# Mutating an antibody against a bacterial ADP-ribosylglycohydrolase

Target sequence: MSHVCPICAVVLEPMPRYPRYVCENCATRAVTAEGRPLVFGNEGLSGGFIAQYADTGEPYDSHACWIDGIPCHADEHRFGGIVIEVLA

Starting antibody Fv: VH: QVQLVESGPEMRKPGESLKISCKTSGYISPEDLVAWVRQLPGKGLQWMGIIALGDSEARYHPSVQGHVTMSTDSSLTTAYLQWSSLKASDTGIYYCARLLSGKKYKYYFDSWGQGTLVTVSS VL: DIQLTQSPDSLAVSLGERATINCKSSQSVPPYFLNEELLAWYQHKSGQPPKLLFFWPSTRESGVSDRFSGSGSGTDFTLTIDNLQAEDVALYYCQHHYGFTWNFGQGTKLEIK

The predicted pose of the binder on its target:
């Protein structure tokens, strides 16, 4: 069973927990509703979720992001790292 | 202190099945993750996959997808690795490992089982 | 997929001298990801399970001698063992987590000259 990035259609490995996940290249383009670039990470070695405005480093207190105008949700991946999914 | 104890050495012929175990003890939660890492003869360490003890959600390295199955028991303390049909190329040492301690570390293996030697030969 | 390449494949170093092991990844951390390279080093002695030495990139695991140090960033990382002791004879592996996978280098064999 295969999965394609819902933004750019590149072929990806399926992840049943994250059926709408986007590829890394598209994740690089995540912005706020106002078009400001975002960066994401795990809060520490124990995991967790943190988002910041890429230009200032200030906290972005939301999981919501947009890629090419498509609304998405960013969160901690169960097995570490960050996963971004297109909203259903 | 978390401890991982693996089942003993196994000898099999190609085509036979096998299930090896990794029993976890100590201060462990259902959210803990157990990885399987192997060392084939003359090779380095290779991550095979990861499984969550609490719900058996697993992710496999593509090189072993479809060849092995990871599972957990109903007590949520034991992880298993099994083959339905062994190959001679499966001969090696199989370690189970926990991700780095500090409650939910997900990047590094801080606790390891002692290893299970699996020998597959005619 | 991300590959880790260690150099050298093996080395022999005299007792009391310095051993240096390098690890190079095929990719750097993606631009959208805040956490730096999440790299670890392991020691694997014959007949024993692997032992975590360092992570991120210079945090020493409890019980590891201060003769061991880690450094590096981006795609290039180094493990250094000062004042080499006989008990340091082992295989050494770098490892990182990218793309929801755990990847090991091919290993470096360290021997006493």
């Amino acid at each position: 069973m295969s999965h394609v990035c819902p933004i750019c259609a590149v072929v990806l490995e399926p992840m049943p927990r994250y059926p709408r996940y986007v590829c890394e290249n598209c994740a690089t383009r995540a912005v706020t509703a106002e078009g400001r670039p975002l960066v994401f990470g795990n809060e520490g070695l124990s995991g967790g979720f943190i988002a910041q405005y890429a230009d200032t480093g200030e906290p972005y207190d939301s999981h919501a992001c947009w890629i090419d105008g498509i609304p998405c949700h960013a969160d901690e991946h169960r097995f570490g790292g960050i996963v971004i999914e297109v909203l259903a | 202190q978390v401890q991982l104890v693996e089942s003993g050495p196994e000898m099999r012929k190609p085509g036979e099945s096998l299930k090896i175990s990794c029993k976890t003890s100590g201060y462990i939660s259902p959210e803990d993750l157990v990885a399987w890492v192997r060392q084939l003869p003359g090779k380095g360490l290779q991550w095979m996959g990861i499984i969550a003890l609490g719900d058996s959600e697993a992710r496999y390295h593509p090189s072993v997808q479809g060849h092995v199955t990871m599972s957990t028991d109903s007590s949520l303390t034991t992880a298993y690795l099994q083959w339905s049909s062994l190959k001679a190329s499966d001969t090696g040492i199989y370690y189970c490992a926990r991700l780095l301690s500090g409650k939910k570390y997900k990047y590094y293996f801080d606790s390891w089982g002692q290893g299970t030697l699996v020998t597959v030969s005619s | 997929d991300i590959q880790l390449t260690q150099s050298p494949d093996s080395l022999a170093v005299s007792l009391g001298e310095r051993a240096t092991i390098n690890c190079k990844s095929s990719q750097s951390v993606p631009p959208y990801f805040l956490n730096e390279e999440l790299l670890a080093w392991y020691q694997h002695k014959s007949g024993q399970p692997p032992k975590l030495l360092f992570f991120w990139p210079s945090t020493r695991e409890s019980g590891v001698s201060d003769r061991f140090s880690g450094s590096g960033s981006g795609t290039d990382f180094t493990l250094t063992i000062d004042n080499l002791q006989a008990e340091d004879v082992a295989l050494y592996y770098c490892q990182h987590h990218y793309g929801f996978t755990w990847n090991f280098g091919q290993g470096t064999k360290l021997e006493i000259k």

The site on the ADP-ribosylglycohydrolase spans a helix (E24, A27, T28), strands (including V39 to N42 and G80 to V83) and loops carrying M15, R17, R78 and F79. Target residues have no prefix. The antibody's heavy and light chains are marked H: and L:, each numbered sequentially rather than by an antibody scheme.

All structures and binding changes here are computational predictions, not observations. Each step mutates the running best and is compared with it.

## Step 1: E to S at position H:57, G to N at H:102, K to H at H:106

H:E57, in CDR-H2, forms salt bridges with R17 and R78 and rests against F79. In CDR-H3, H:G102 grazes S46, while H:K106 touches F79 and hydrogen-bonds to the R78 backbone.

Predicted affinity is lower, so the starting design stays. Serine only brushes R78, and the other new residues make no lasting contact. Lost charge pairing is a likely cause.

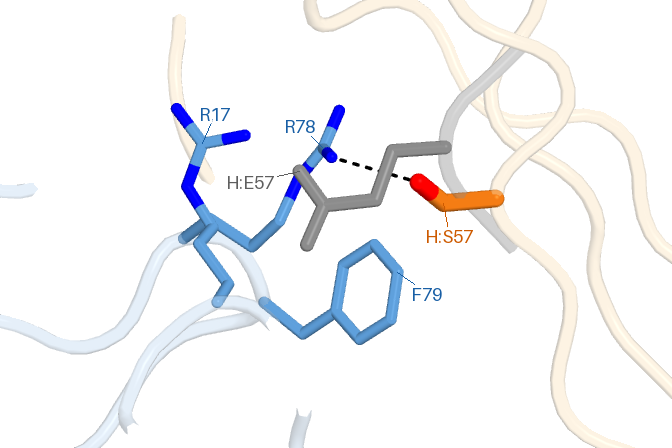
E to S at H:57 near R17, R78 and F79, with the old side chain gray, the new one orange and target residues blue. The close-ups each come from a single predicted structure, whose polar contacts are dashed; the discussion ignores those that don't recur across predictions.

## Step 2: I to L at position H:50, K to G at H:106, Y to D at L:32

H:I50, in CDR-H2, skims F79, and H:K106 holds the R78 backbone. L:Y32, in CDR-L1, lies against E24, A27 and T28, with a backbone hydrogen bond to F40.

The variant underperforms badly in silico and is dropped. It has no reliable pose to inspect, but replacing a ring with a negative charge near E24 is plausibly costly.

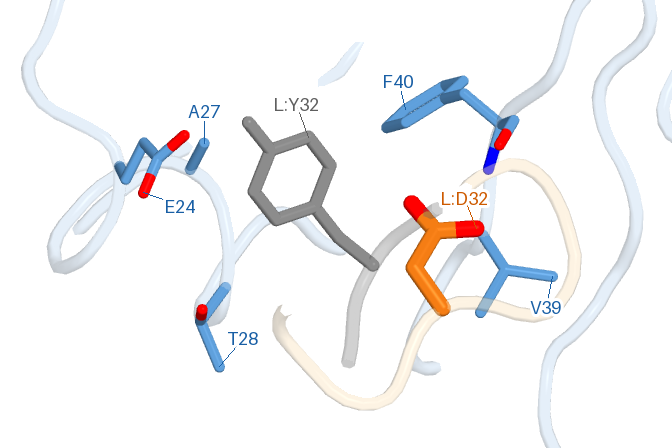
Y to D at L:32, overlaid on the earlier pose near E24, A27, T28 and F40.

## Step 3: K to G at position H:104, F to L at L:33

H:K104, in CDR-H3, lightly meets L45, S46 and G47. L:F33, in CDR-L1, covers G41, G81 and I82.

The pair is predicted to boost binding and becomes the running best. Glycine makes no steady contact and leucine keeps only I82, so the contacts do not explain the gain.

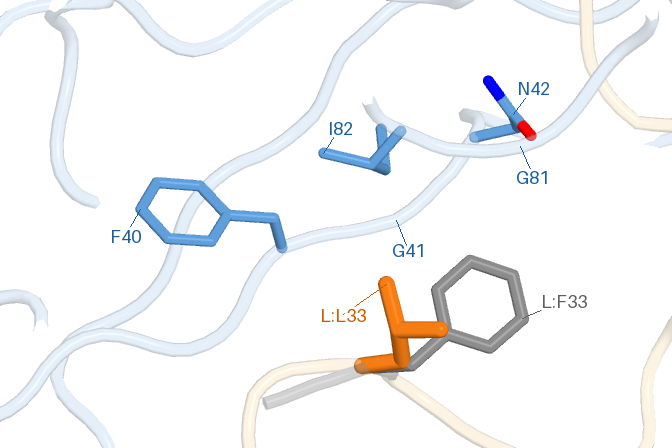
F to L at L:33 beside G41, G81 and I82.

## Step 4: Y to W at position H:105, L to F at L:33, Y to I at L:98

H:Y105, in CDR-H3, grazes the loop around G44. L:L33 touches I82, and L:Y98, in CDR-L3, hydrogen-bonds to E24.

The predicted effect is negative, and nothing is kept. Tryptophan remains peripheral, phenylalanine regains G41 and G81, and isoleucine loses E24. Undoing part of step 3 may contribute, as may the lost hydrogen bond.

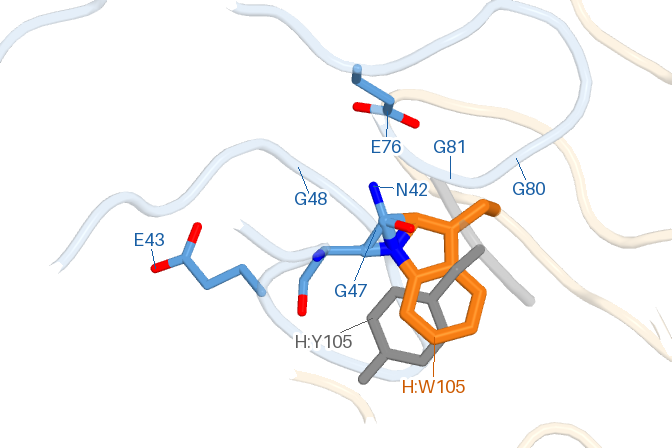
Y to W at H:105 near N42, E43 and G47.

## Step 5: L to F at position H:33, E to T at H:57, Y to I at L:32

H:L33, in CDR-H1, leans on F79. H:E57 pairs with R17 and R78, and L:Y32 lies along the helix.

Predicted affinity is far lower, and the set is discarded. No dependable pose emerges. As in step 2, L:32 loses its ring, which suggests the tyrosine matters, although the other mutations could share the blame.

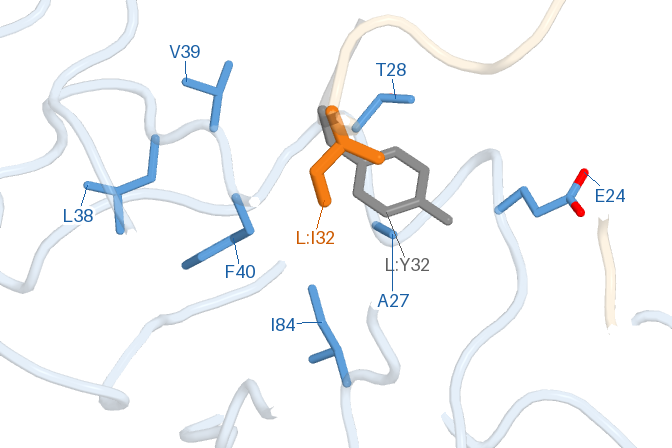
Y to I at L:32 near E24, A27, T28 and F40.

## Step 6: D to F at position H:55, Y to T at H:107, F to L at L:100

H:D55, in CDR-H2, forms salt bridges with R17 and R78. H:Y107, in CDR-H3, sits over G80, and L:F100, in CDR-L3, touches M15 and H77.

These mutations are predicted to destabilize the complex and are set aside. Leucine retains M15 and H77, but threonine loses touch with the target, and H:F55 merely rests on R78. That packing probably cannot replace charge pairing.

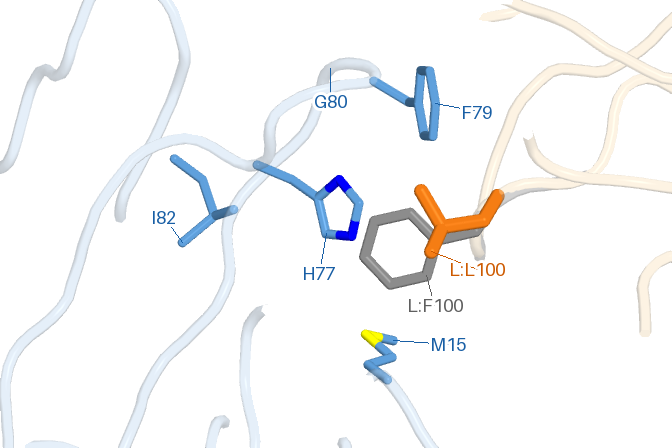
F to L at L:100 beside M15 and H77.

## Step 7: D to A at position H:55, Y to F at L:98, F to R at L:100

H:D55 engages R17 and R78, L:Y98 hydrogen-bonds to E24, and L:F100 lies against M15 and H77.

This combination underperforms in silico, leaving the running best unchanged. Alanine scarcely reaches R78, and L:F98, lacking a hydroxyl, releases E24. Arginine hydrogen-bonds to H77 and the I82 backbone and touches F79 but leaves M15. Its new bonds apparently do not cover the losses.

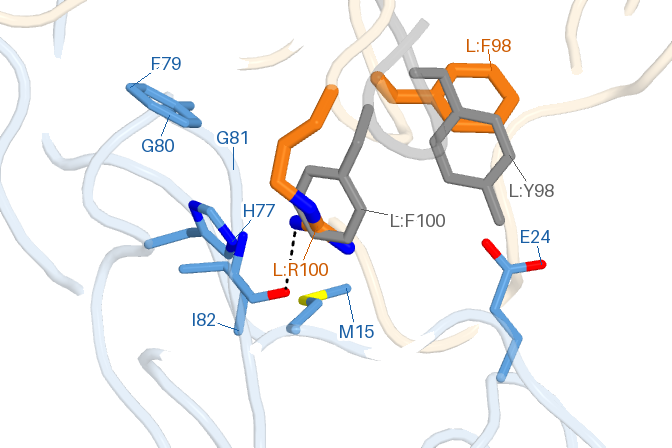
F to R at L:100 and Y to F at L:98, with M15, E24, H77 and I82.

## Step 8: I to T at position H:28, K to R at H:106, H to F at L:97

Neither H:I28, in CDR-H1, nor H:K106 makes steady contact in the running best. L:H97, in CDR-L3, touches G80.

Predicted affinity is higher, and all three mutations carry forward. Threonine still makes no stable contact, while arginine hydrogen-bonds to the R78 backbone and meets F79. L:F97 covers G80 and G81, and L:F100 gains I82. Glycines leave backbone exposed for a flat ring to lie on, so better packing may help alongside arginine's reach.

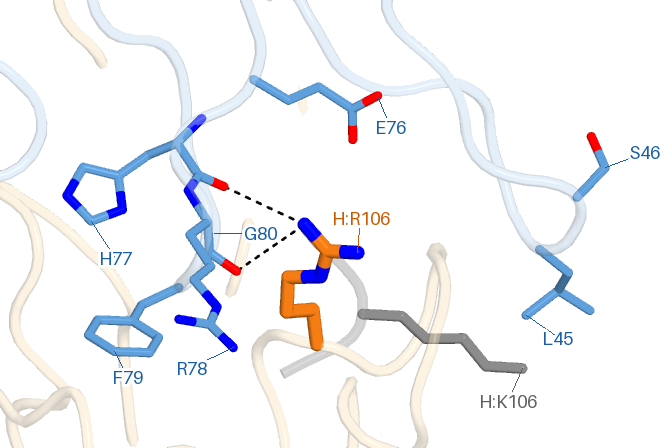
K to R at H:106 near E76, R78 and F79.

## Step 9: E to D at position H:57, Y to A at H:107, F to L at L:100

H:E57 spans R17, R78 and F79. H:Y107 now covers G80 and G81, hydrogen-bonding to N42 and the G81 backbone. L:F100 reaches M15, H77, G81, I82 and V83.

The set is predicted to diminish binding and is not kept. Aspartate preserves the salt bridges, but alanine loses its hold, and leucine touches only M15, H77 and F79. Removing both rings probably leaves the strand poorly covered.

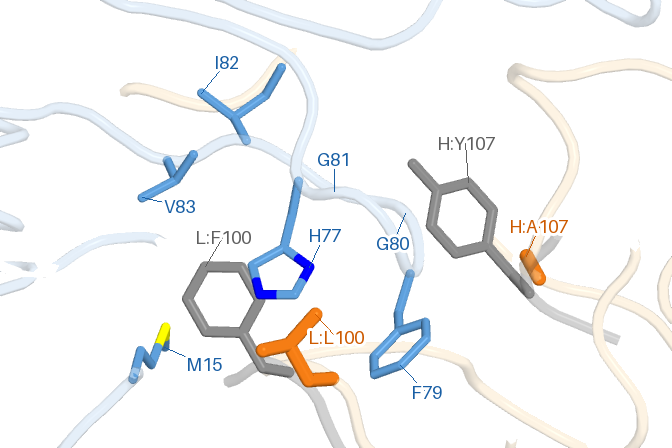
F to L at L:100 and Y to A at H:107, with M15, H77 and G80 to V83.

## Step 10: Y to F at position H:107, F to L at L:100

H:Y107 hydrogen-bonds to N42 and the G81 backbone, while L:F100 stretches from M15 to V83.

The predicted effect is negative, so the running best stands. H:F107 contacts N42, G80 and G81 without hydrogen bonds, and leucine keeps just M15 and H77. The missing hydroxyl, the smaller side chain at L:100, or both could be responsible.

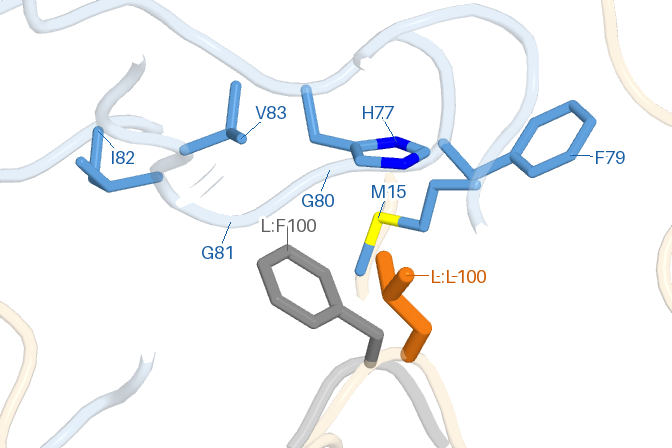
F to L at L:100 among M15, H77, G81, I82 and V83.

## Step 11: D to E at position H:55, E to Y at H:57

Both original acids pair with R17 and R78, and H:E57 also touches F79.

Predicted affinity falls, and the pair is dropped. H:E55 maintains its salt bridges, whereas tyrosine only lies against R17 and F79. Neighboring arginines likely favor a second negative charge over a ring.

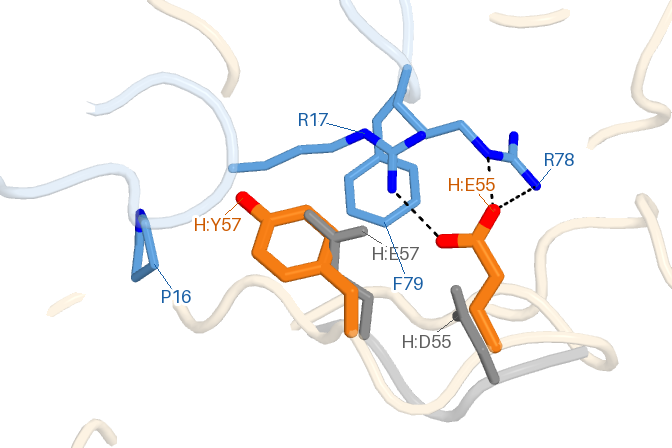
E to Y at H:57 and D to E at H:55, facing R17, R78 and F79.

## Step 12: G to N at position H:104, L to I at L:34, Y to R at L:98

H:G104 shares a backbone hydrogen bond with G44. L:L34, in CDR-L1, has one with F40 and nestles against V39, F40, G41, I50 and Q52. L:Y98 hydrogen-bonds to E24.

The variant outperforms the running best in silico and replaces it. Isoleucine keeps the same contacts, asparagine only grazes G44, and arginine has no stable partner, so the contacts leave the gain unexplained. Isoleucine's preference for extended backbone might suit pairing with the F40 strand.

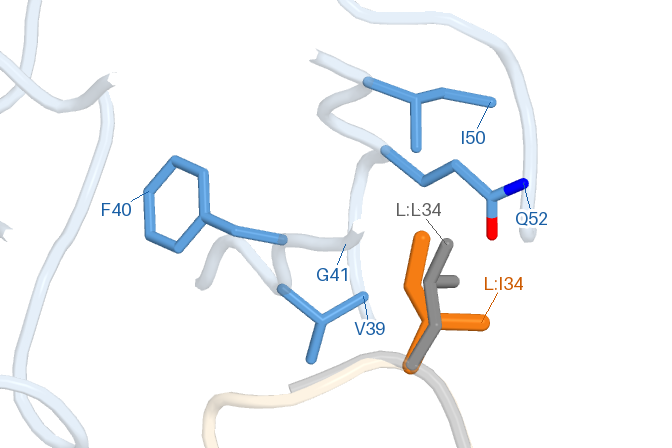
L to I at L:34 against V39, F40, G41, I50 and Q52.

## Step 13: D to E at position H:55, E to D at H:57

H:D55 and H:E57 each form salt bridges with R17 and R78.

The swap is predicted to destabilize the complex and is discarded. H:E55 still reaches both arginines, but the shorter H:D57 loses R78. Since aspartate reached R78 in step 9, the combined geometry of the acids may matter as well as their charge.

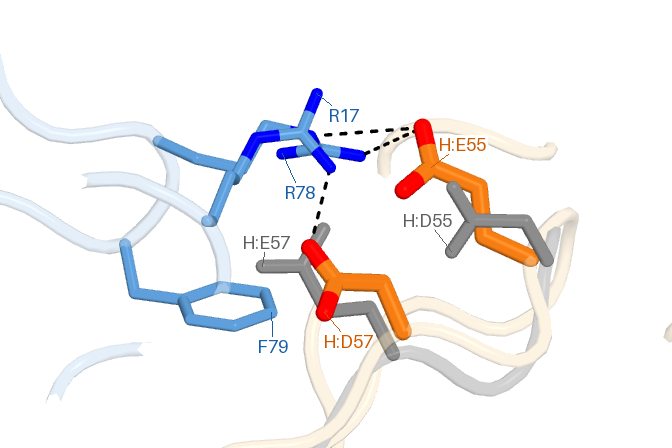
E to D at H:57 and D to E at H:55, beside R17 and R78.

## Step 14: A to F at position H:52, K to R at H:103, Y to S at H:105

H:A52, in CDR-H2, just reaches R78 and F79. In CDR-H3, H:K103 and H:Y105 brush L45.

Predicted affinity is about the same, and the running best stays. Phenylalanine settles against R78 and F79, and arginine against L45. Serine makes no steady contact, and H:D55 loses its salt bridge to R17, so gains and losses may cancel.

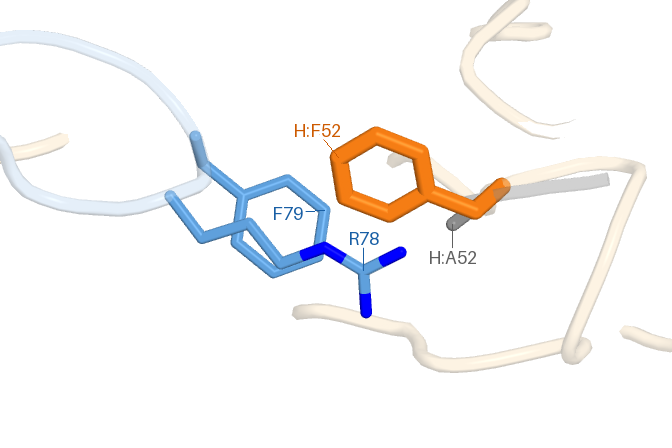
A to F at H:52 next to R78 and F79.

## Step 15: A to F at position H:52, L to S at L:33

H:A52 sits at the edge of R78 and F79, and L:L33 contacts I82.

This pair is predicted to diminish binding and is left behind. Phenylalanine again meets R78 and F79, while serine leaves I82 and only skims F40. Because H:F52 appeared in the neutral step 14, the lost hydrophobic contact at L:33 is the likelier cause.

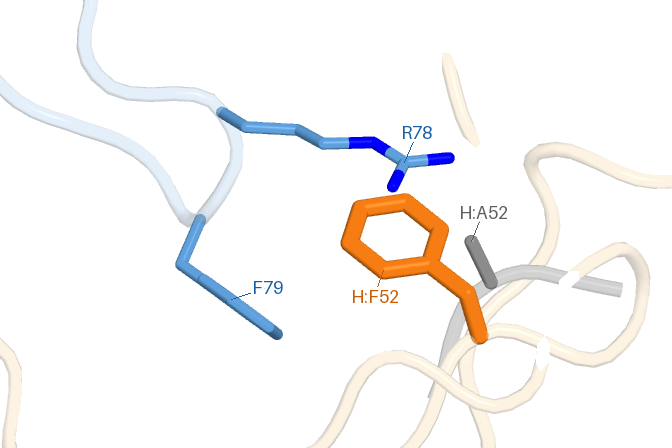
A to F at H:52 alongside R78 and F79.

## Step 16: I to L at position L:34, F to L at L:100

L:I34 lies against V39, F40, G41, I50 and Q52. L:F100 covers M15, H77 and G81 to V83.

The variant underperforms in silico and is not adopted. L:L34 keeps the backbone bond to F40 but otherwise touches only V39 and Q52, and L:L100 withdraws to M15 and H77. Thinner packing on the strands is the probable cost.

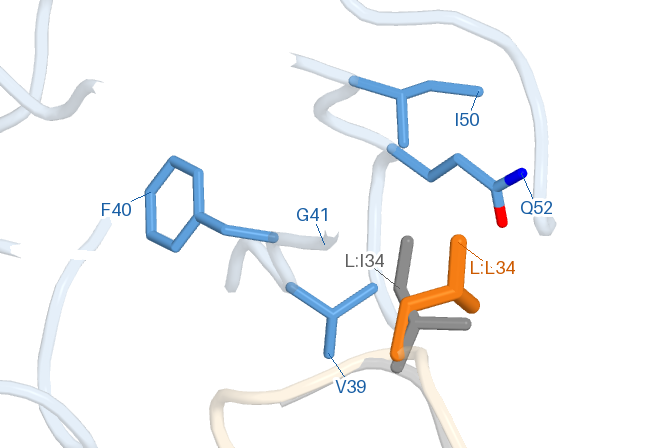
I to L at L:34 near V39, F40, I50 and Q52.

## Step 17: E to L at position H:57, R to Q at H:106, I to V at L:34

H:E57 pairs with R17 and R78, H:R106 now forms a salt bridge with E76, and L:I34 reaches from V39 across to I50 and Q52.

The predicted effect is strongly negative, so none is kept. Leucine retains packing but cannot pair charges, and H:D55 also loses its bridge to R17. Glutamine trades E76 for the L45 backbone, while valine gives up G41, I50 and Q52. These losses probably add up.

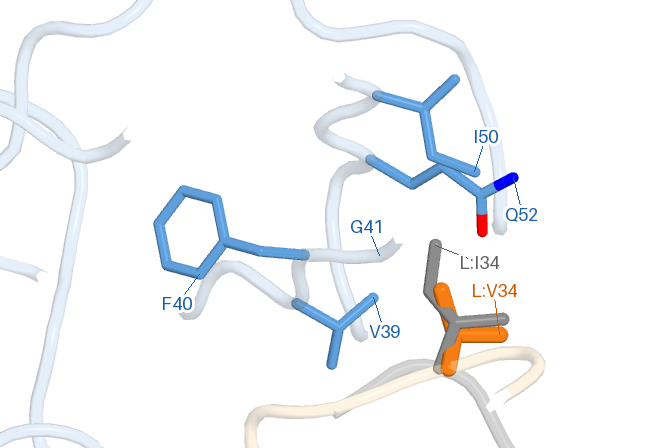
I to V at L:34 with V39, F40, G41, I50 and Q52.

## Step 18: Y to R at position H:107, P to T at L:30

H:Y107 rests on G80 and hydrogen-bonds to N42 and the G81 backbone. L:P30, in CDR-L1, touches E24.

Predicted affinity is lower, and the running best holds. Arginine keeps only the N42 bond, and threonine hardly meets E24, although L:R98 gains a salt bridge there. Losing the ring over G80 or proline's rigidity may outweigh that gain.

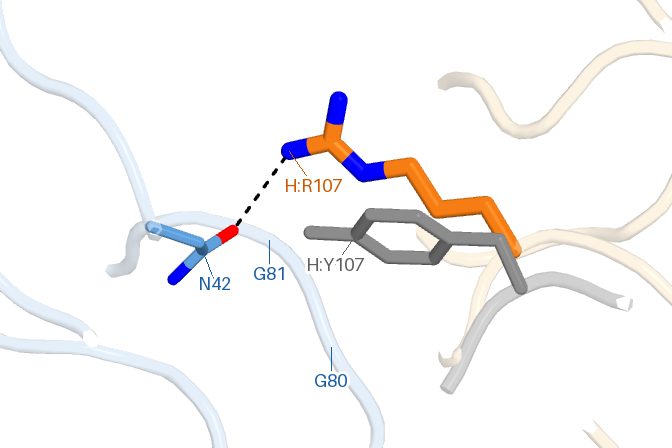
Y to R at H:107 near N42, G80 and G81.

## The resulting design

The overall best comes from step 12, with a confidently modelled interface and far higher predicted affinity than the start. It differs at H:T28, H:N104, H:R106, L:L33, L:I34, L:F97 and L:R98.

Final sequence: VH: QVQLVESGPEMRKPGESLKISCKTSGYTSPEDLVAWVRQLPGKGLQWMGIIALGDSEARYHPSVQGHVTMSTDSSLTTAYLQWSSLKASDTGIYYCARLLSGKNYRYYFDSWGQGTLVTVSS VL: DIQLTQSPDSLAVSLGERATINCKSSQSVPPYLINEELLAWYQHKSGQPPKLLFFWPSTRESGVSDRFSGSGSGTDFTLTIDNLQAEDVALYYCQHFRGFTWNFGQGTKLEIK

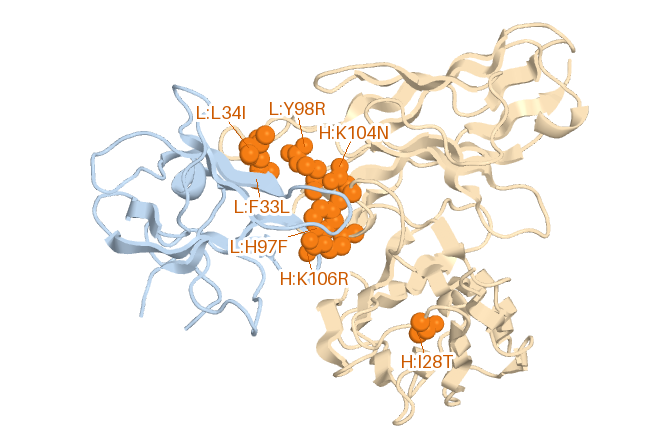
The whole final complex, with the target pale blue, the binder pale orange and side chains that differ from the start as orange spheres.

## What this target wants

Mutations always came in groups, so preferences at single positions are inferences.

Around R17 and R78, the predictions favor acids, specifically H:D55 and H:E57, with H:R106 opposite E76. Nearby F79 is enclosed by H:L33, H:I50, H:R59 and L:W102.

Across G80 to V83, they favor aromatic rings: H:Y107, whose hydroxyl can also bond to N42, L:F97, and L:F100, which extends to M15 and H77. CDR-L1 supplies tyrosine at L:32 against the helix, leucine at L:33 against I82, and isoleucine at L:34 against V39, I50 and Q52. The backbones of L:32 and L:34 pair with F40.

The predictions argue against neutralizing or swapping the CDR-H2 acids, replacing the rings at L:32, L:100 or H:107, and shrinking the hydrophobic side chains at L:33 and L:34. Extra contacts alone, such as those from phenylalanine at H:52, do not assure higher predicted affinity.